# Editing a nanobody against a DUF1488 protein

The starting design is a 126-residue nanobody directed at a DUF1488 domain-containing protein from Pseudomonadota. Nothing here was measured: all structures and effects on binding are computed predictions.

Target sequence: MHLTRHRTLPSNKTEISFPLLESWNPMTKVATIVAEVNRKRVLCRVSIEVLQEKWGASEEEPMRTVVDNRKALQTAARKVIESEGYEEDGSIIIRSENISSRHEVVYAEPNTVEN

Starting nanobody: QVQLQESGGGLVQPGGSLRLSCAASGFTISESIVYWVRQAPEKGLEWVSTIIGILGLIYYKDSVKGRFTVSRDNAKNTLYLQMNSLKPEDAAQYYCAKAKRLTYESPDDIDNIAYRGQGTQVTVSS

Co-folded model of the target and the binder:
């Protein structure tokens, strides 16, 4: 080794981006989105059952639900990737527990101090 | 149980055409990464083409781009390689091969191959 090993940067995390490559397989009823992790493409799969549970997806237009909820799916995929939750084949599966299905209900009280 | 069976090779003159078939069983091409590779005598495996089945993306080695076309028939779980304008340097044993992982850094990473068939011979009469 010559130096460099120690100075890699940054900080905190792997570079993850999401090229807009998405597909639906009507035989398996699985939608796929793509993550790019550093320079490697990772297939991120989500079943129709999860899409139905979280967002009421229609089997007639399942990709409408994917497009409408793309950020939520990408956020879930990112979390699985960051926790290194890869399947044996290197893909990931987005499961119900990976998706925050409702806004956290914050009864908004900033801190009211008073008393 | 993963099996691939290539067919359609033969003898053709320079400039001729052949269509190779790859019948797959034990996995689904439309959910896999599948390669076409070839090997000439006393040479290593050479990457020819990759299909990222789940995305429908197809990549070609530069020297075959425009002459070779990959297609598939999902109902038959079969991949095809249409080879036009064949040259003597295309002569080889051709294999289709299934990836072991559903990730890739570049489409020509043939170290990602887990299974291949026995191949089919393409001979260009020279």
């Amino acid at each position: 080794m010559h130096l460099t090993r120690h100075r890699t940067l940054p900080s905190n995390k792997t570079e993850i981006s999401f090229p807009l490559l998405e597909s639906w397989n009507p035989m398996t009823k699985v939608a796929t989105i793509v993550a790019e992790v550093n320079r490697k493409r990772v297939l991120c799969r989500v079943s129709i059952e999860v899409l139905q549970e979280k967002w009421g997806a229609s089997e007639e237009e399942p990709m409408r639900t994917v497009v409408d909820n793309r950020k939520a799916l990408q956020t879930a995929a990112r979390k699985v990737i960051e926790s290194e939750g890869y399947e044996e084949d290197g893909s990931i599966i987005i499961r119900s527990e990976n998706i925050s299905s409702r806004h956290e209900v914050v009864y908004a009280e900033p801190n009211t101090v008073e008393n | 149980q993963v099996q691939l069976q290539e067919s359609g090779g033969g003898l053709v003159q320079p400039g001729g055409s052949l269509r190779l078939s790859c019948a797959a069983s034990g996995f689904t091409i439309s959910e896999s990464i599948v390669y076409w590779v070839r090997q000439a005598p006393e040479k290593g495996l050479e990457w020819v083409s990759t299909i990222i089945g789940i995305l429908g993306l197809i990549y070609y080695k530069d020297s075959v781009k425009g002459r070779f076309t990959v297609s598939r028939d999902n109902a038959k779980n079969t991949l095809y390689l249409q080879m036009n304008s064949l040259k003597p340097e295309d002569a080889a044993q051709y294999y289709c091969a299934k990836a072991k992982r559903l990730t890739y850094e570049s489409p020509d990473d043939i170290d990602n191959i887990a299974y291949r068939g026995q191949g089919t011979q393409v001979t260009v009469s020279s």

Numbering is sequential along each chain, with no antibody scheme applied. The nanobody sits against the target's strands and neighboring loops. In CDR1, Glu31 forms a salt bridge with target Arg45. In CDR2, Ile54 and Leu55 cover a patch made of target Thr32, Val34 and Leu43. CDR3 lies along target Lys40 to Leu43 and the Asp89 loop, with backbone hydrogen bonds joining its Leu102 to target Asp89 and its Tyr104 to target Arg41.

## L102A

Binder Leu102, which rests against target Leu43, Asp89 and Ser91, is shortened to alanine. L102A is predicted to yield a much looser binder than the starting design. No reliable pose emerges, but a methyl group probably fills too little of the space leucine occupies.

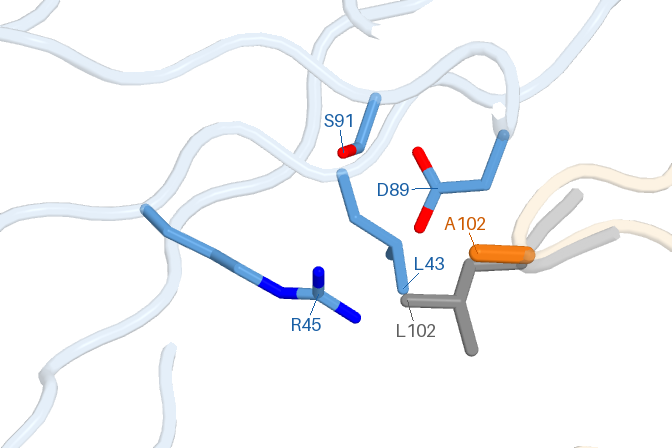
L102A beside target Leu43, Asp89 and Ser91, with the old side chain gray, the new one orange and target residues blue. Only one of the repeated predictions is pictured each time, with dashes for its possible hydrogen bonds; the text follows the consensus of the predictions, so the two can differ.

## L102G

Glycine removes the same leucine side chain entirely. Versus the current lead, still the starting design, L102G is predicted to bind far worse. Its placement is uncertain. Besides sacrificing packing, glycine may loosen the backbone that pairs with target Asp89.

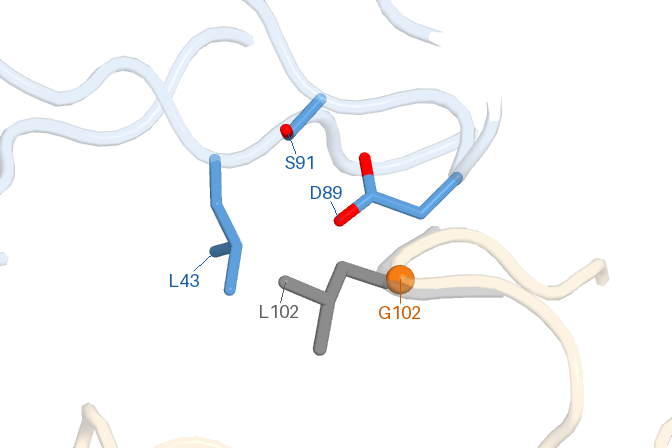
L102G laid onto the earlier pose, near target Leu43, Asp89 and Ser91.

## L102N

Asparagine puts a polar group of roughly leucine's size at that site. Think of L102N as a large predicted downgrade to binding. Again there is no dependable pose. Together, these substitutions suggest that the position needs nonpolar character as well as bulk, and Leu102 stays.

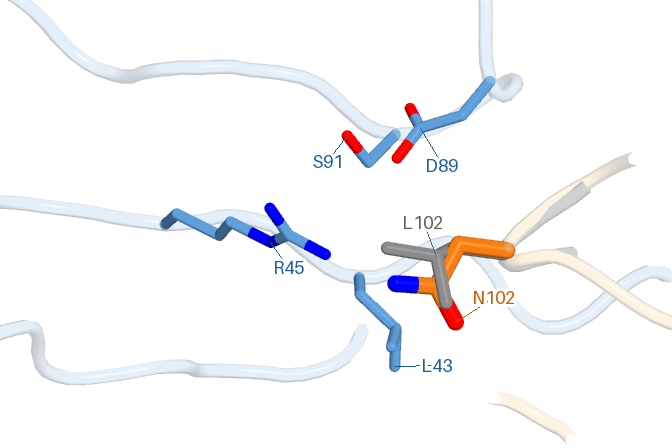
L102N with target Leu43, Asp89 and Ser91.

## T103N

Binder Thr103, lying against target Lys40, Val42 and Gly90, becomes asparagine. If T103N is applied, binding is expected to go up greatly, and this variant becomes the current lead.

Asn103 keeps the same neighbors. Binder Tyr104 gains an extra hydrogen bond to target Arg41, while binder Leu102 loses its packing against target Leu43 and Ser91. Asparagine may suit the loop's shape better, though these contacts do not explain so large a gain.

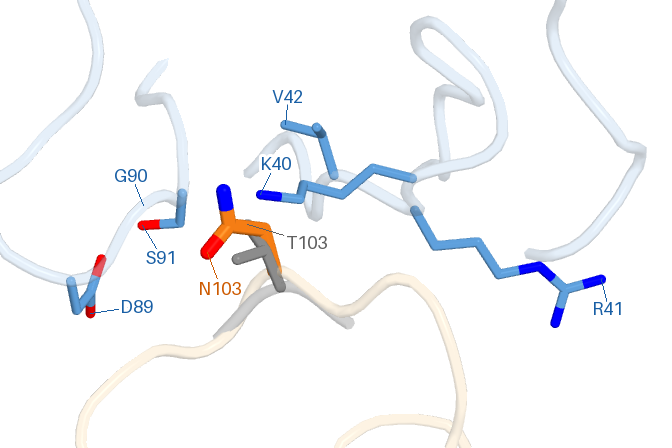
T103N among target Lys40, Arg41, Val42 and Gly90.

## E31A

Alanine replaces binder Glu31, which hydrogen-bonds to target Asn25 and pairs with target Arg45. With E31A, the modelled association seems to deteriorate, so glutamate stays. Ala31 makes no lasting contact, and binder Tyr104 loses its extra bond. The likely cost is leaving Arg45 without an acidic partner.

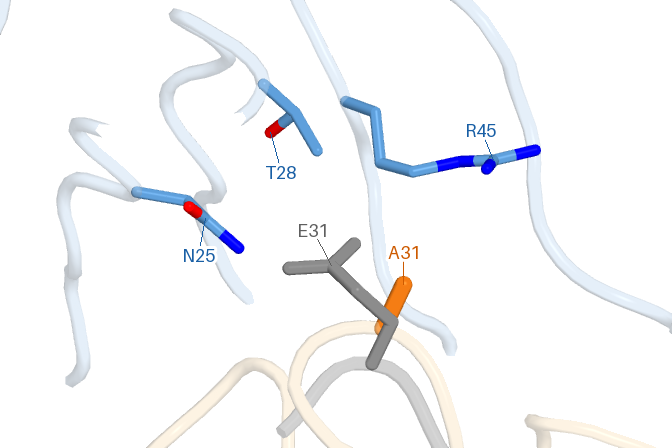
E31A near target Asn25, Thr28 and Arg45.

## Y59D

Binder Tyr59 in CDR2, which only grazes target Arg41, becomes aspartate. Versus the current lead, Y59D is probably the weaker binder in the predictions and is dropped. Asp59 finds no stable contact, and the extra bond from binder Tyr104 disappears. Despite its complementary charge, aspartate may be too short to reach the arginine.

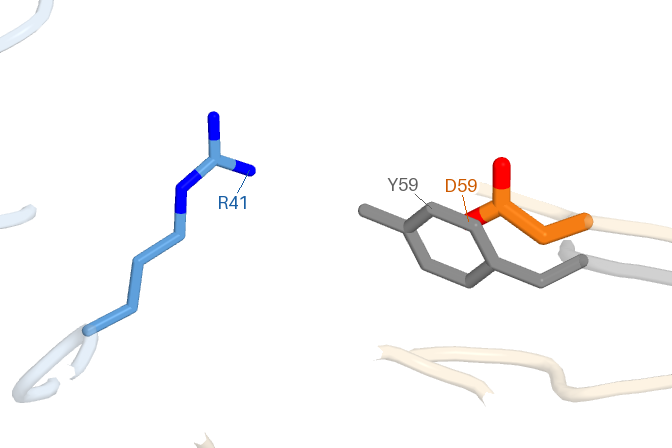
Y59D and target Arg41.

## R101K and N103V

Binder Arg101, which brushes target Glu88, Asp89 and Gly90, becomes lysine, while binder Asn103, against target Lys40, Val42 and Gly90, becomes valine. The pair is computed to yield a looser binder and is set aside.

Lys101 bonds to the backbone of target Glu88 and leans on Asp89, and binder Leu102 regains target Leu43. However, Val103 loses Gly90 and binder Tyr104 loses its extra bond. Valine branches near the backbone as threonine does, which may be unfavorable here, but neither edit is tested alone.

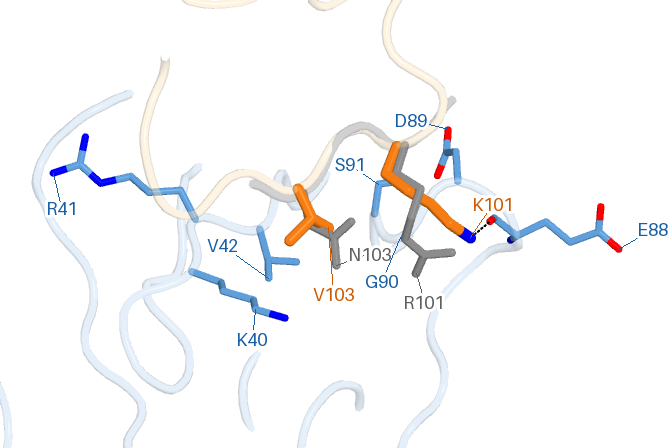
R101K and N103V with target Lys40, Val42, Glu88, Asp89 and Gly90.

## Y104D

Aspartate replaces binder Tyr104, which lies along target Arg41 and hydrogen-bonds to it. Versus the current lead, Y104D is predicted to bind far worse, and tyrosine stays. No trustworthy pose results. Presumably a small charged group cannot replace the broad surface that the ring offers arginine.

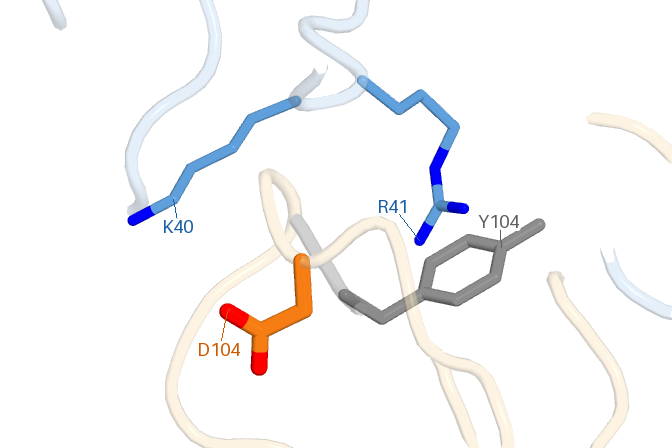
Y104D beside target Lys40 and Arg41.

## I54D and R101K

Binder Ile54 touches target Thr32, Leu43 and Arg45, with a backbone hydrogen bond to Ser23. It becomes aspartate, and binder Arg101, skimming the target's Asp89 loop, becomes lysine. Think of the pair as a predicted upgrade to binding. Both edits enter the current lead.

Asp54 keeps the Ser23 bond and the packing with Thr32 and Leu43, adding a hydrogen bond to Thr32 and a salt bridge to Arg45. Lys101 again engages target Glu88 and Asp89. Elsewhere, binder Ser30 bonds to target Asn25, the binder's Glu31 backbone bonds to target Arg45, and binder Asn74 meets target Met27, although binder Tyr104 loses its extra bond. The new salt bridge plausibly helps, but the credit belongs to the edits jointly.

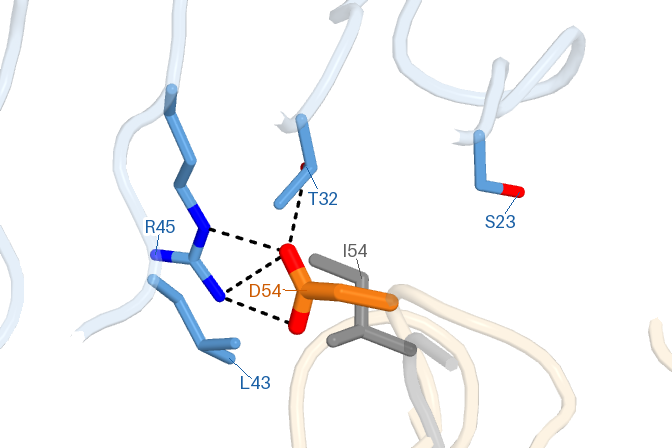
I54D among target Ser23, Thr32, Leu43 and Arg45.

## D54L and L102H

Leucine replaces binder Asp54, the partner of target Thr32 and Arg45, and histidine replaces binder Leu102 beside target Asp89. If both are applied, binding is expected to fall steeply, so neither is kept. The pose is unresolved. Losing the salt bridge and making position 102 polar could each contribute.

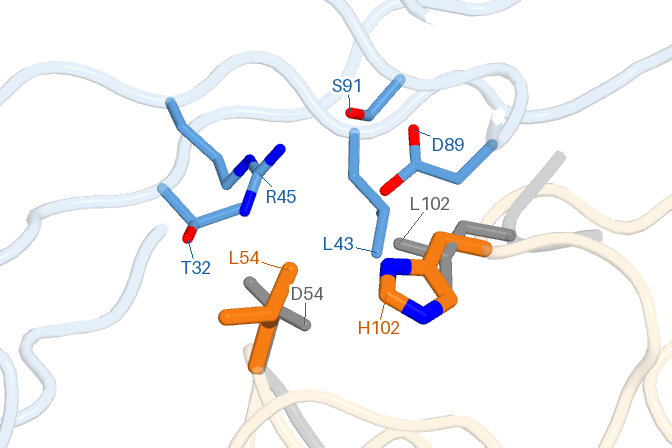
D54L and L102H with target Thr32, Leu43, Arg45 and Asp89.

## L55Y and K101S

Binder Leu55, nestled against target Thr32, Val34 and Leu43, becomes tyrosine. Binder Lys101, bonded to target Glu88, becomes serine. With these edits, the modelled association seems to deteriorate sharply, and the current lead stands. No clear pose is available to separate them: tyrosine may crowd the patch, and serine may fall short of the loop.

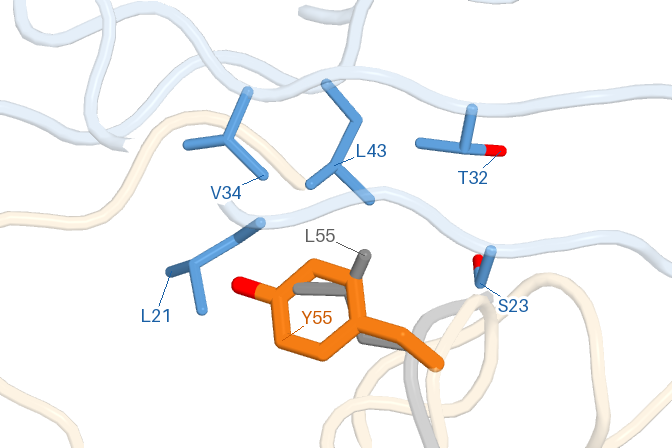
L55Y near target Thr32, Val34 and Leu43.

## E105G

Binder Glu105, now resting on target Arg39 in a salt bridge, becomes glycine. Versus the current lead, E105G is probably a much weaker binder by prediction and is discarded. Gly105 holds no contact, the nanobody shifts, and target Thr32 loses its bond to binder Asp54 and its packing with binder Leu55. A missing side chain or a floppier CDR3 may unsettle the wider interface.

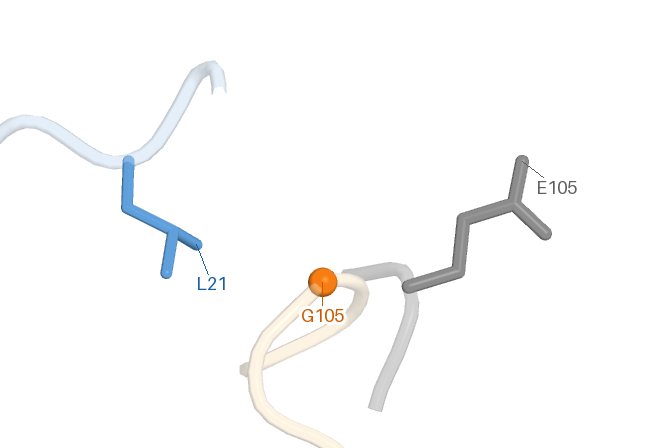
E105G with the old binder laid onto the new pose, near target Leu21.

## D54I and K101G

Binder Asp54, paired with target Arg45, reverts to isoleucine, while binder Lys101, against target Glu88 and Asp89, becomes glycine. Together they are predicted to yield a far looser binder and are not retained.

Ile54 still packs but lacks the salt bridge and the bond to target Thr32, and Gly101 scarcely reaches Asp89. Binder Asn103 picks up target Lys40, while CDR1 loses contacts with target Asn25, Thr28 and Arg45. The lost polar interactions probably matter, though each edit's share is unknown.

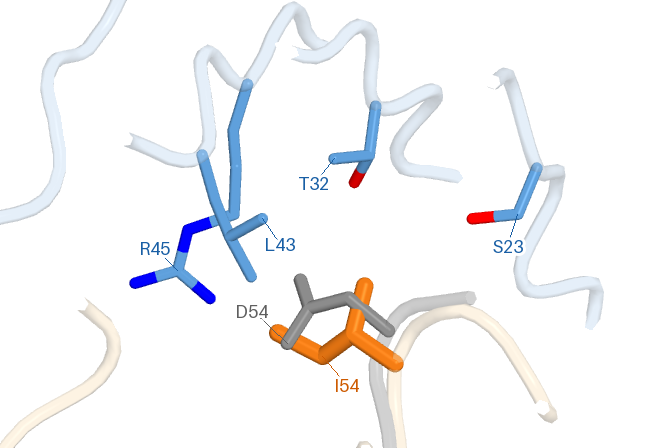
D54I with target Ser23, Thr32, Leu43 and Arg45.

## L55F

Phenylalanine replaces binder Leu55 on target Thr32, Val34 and Leu43. Versus the current lead, L55F is computed to bind worse, so leucine stays. The ring reaches target Leu21, Glu22 and Ser23 but leaves Val34, and binder Tyr59 loses a hydrogen bond to target Arg41. Fit seems to matter more here than touching additional residues.

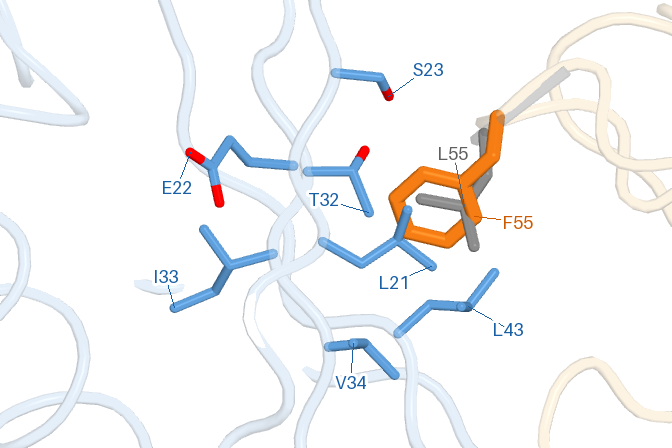
L55F among target Leu21, Glu22, Ser23, Thr32, Val34 and Leu43.

## Y59K

Binder Tyr59, hydrogen-bonded to target Arg41 in the current lead, becomes lysine. Think of Y59K as a major downgrade to predicted binding, leaving the lead unchanged. Lys59 has no settled partner and the pose moves, breaking the bond from binder Asp54 to target Ser23 and parting binder Glu105 from target Arg39. Repulsion between lysine and Arg41 may contribute.

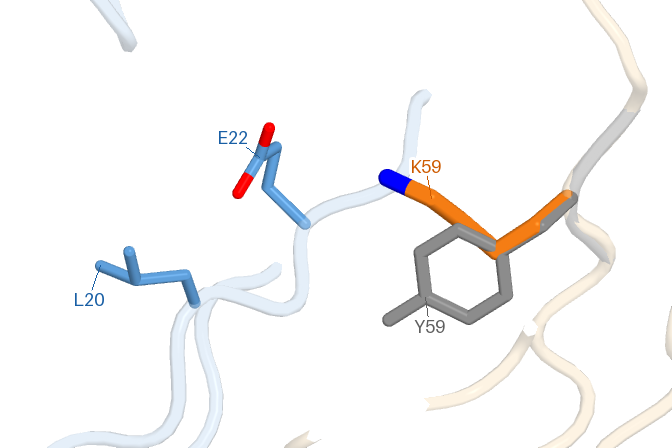
Y59K with the old binder laid onto the new pose, near target Leu20 and Glu22.

## E31A alongside Asp54 and Lys101

Binder Glu31 now touches target Thr28 and bonds to target Arg45 through its own backbone. If E31A is applied in this setting, binding is expected to go up, and the edit joins the current lead.

Ala31 preserves that backbone bond. The same edit was unfavorable when Glu31 supplied the salt bridge, but binder Asp54 now fills that role, probably making glutamate dispensable. An edit's effect can reverse as its surroundings change.

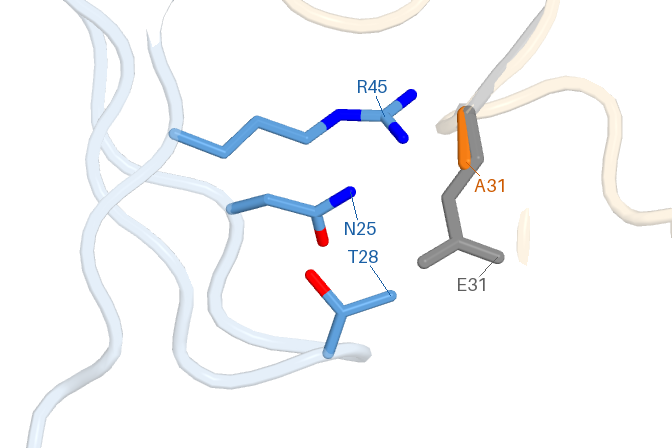
E31A in this background, with target Asn25, Thr28 and Arg45.

## E105Q

Binder Glu105, lying against target Arg39, becomes uncharged glutamine. With E105Q, the modelled association seems to hold about level, and the current lead keeps glutamate. Gln105 lightly brushes target Arg39 and Lys40, and binder Tyr104 regains its extra bond to target Arg41. Set beside glycine, this suggests that having a side chain matters more than its charge.

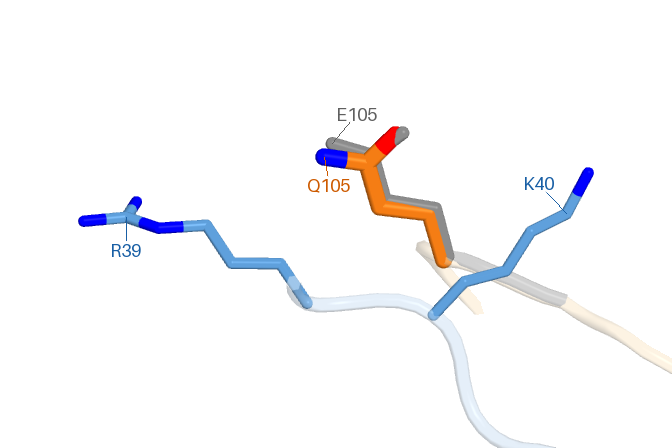
E105Q beside target Arg39 and Lys40.

## The design with E31A, I54D, R101K and T103N

The best design carries these four edits. It has a confidently modelled interface and is predicted to bind far better than the start.

Final nanobody: QVQLQESGGGLVQPGGSLRLSCAASGFTISASIVYWVRQAPEKGLEWVSTIIGDLGLIYYKDSVKGRFTVSRDNAKNTLYLQMNSLKPEDAAQYYCAKAKKLNYESPDDIDNIAYRGQGTQVTVSS

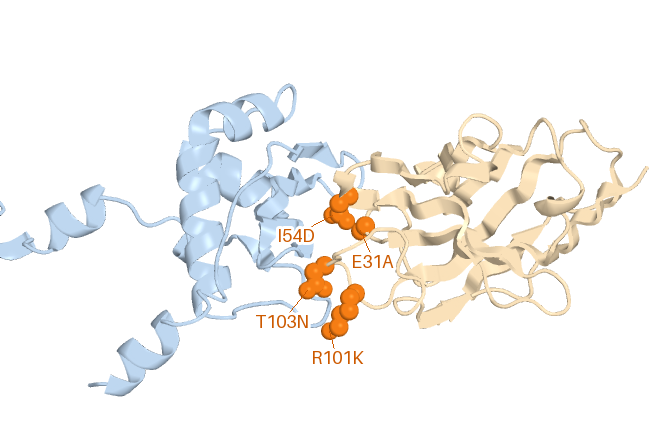
The final complex, with the target pale blue, the binder pale orange and side chains that differ from the start as orange spheres.

## What this target wants

The predictions favor a CDR3 whose backbone pairs with target Arg41 and Asp89. It does best with nonpolar leucine at 102, asparagine over threonine at 103 and aromatic tyrosine at 104. Either glutamate or glutamine serves at 105.

In CDR2, they favor leucine at 55 on the target's Val34 and Leu43 patch, and tyrosine at 59 facing target Arg41. Aspartate at 54, paired with target Arg45, is favored jointly with lysine at 101, which reaches the target's Glu88 backbone. With those in place, small alanine is preferred at binder position 31.

The predictions argue against small or polar residues at 102, aromatic rings at 55, aspartate or lysine at 59, aspartate at 104, glycine at 105, and leaving target Arg45 without an acidic partner.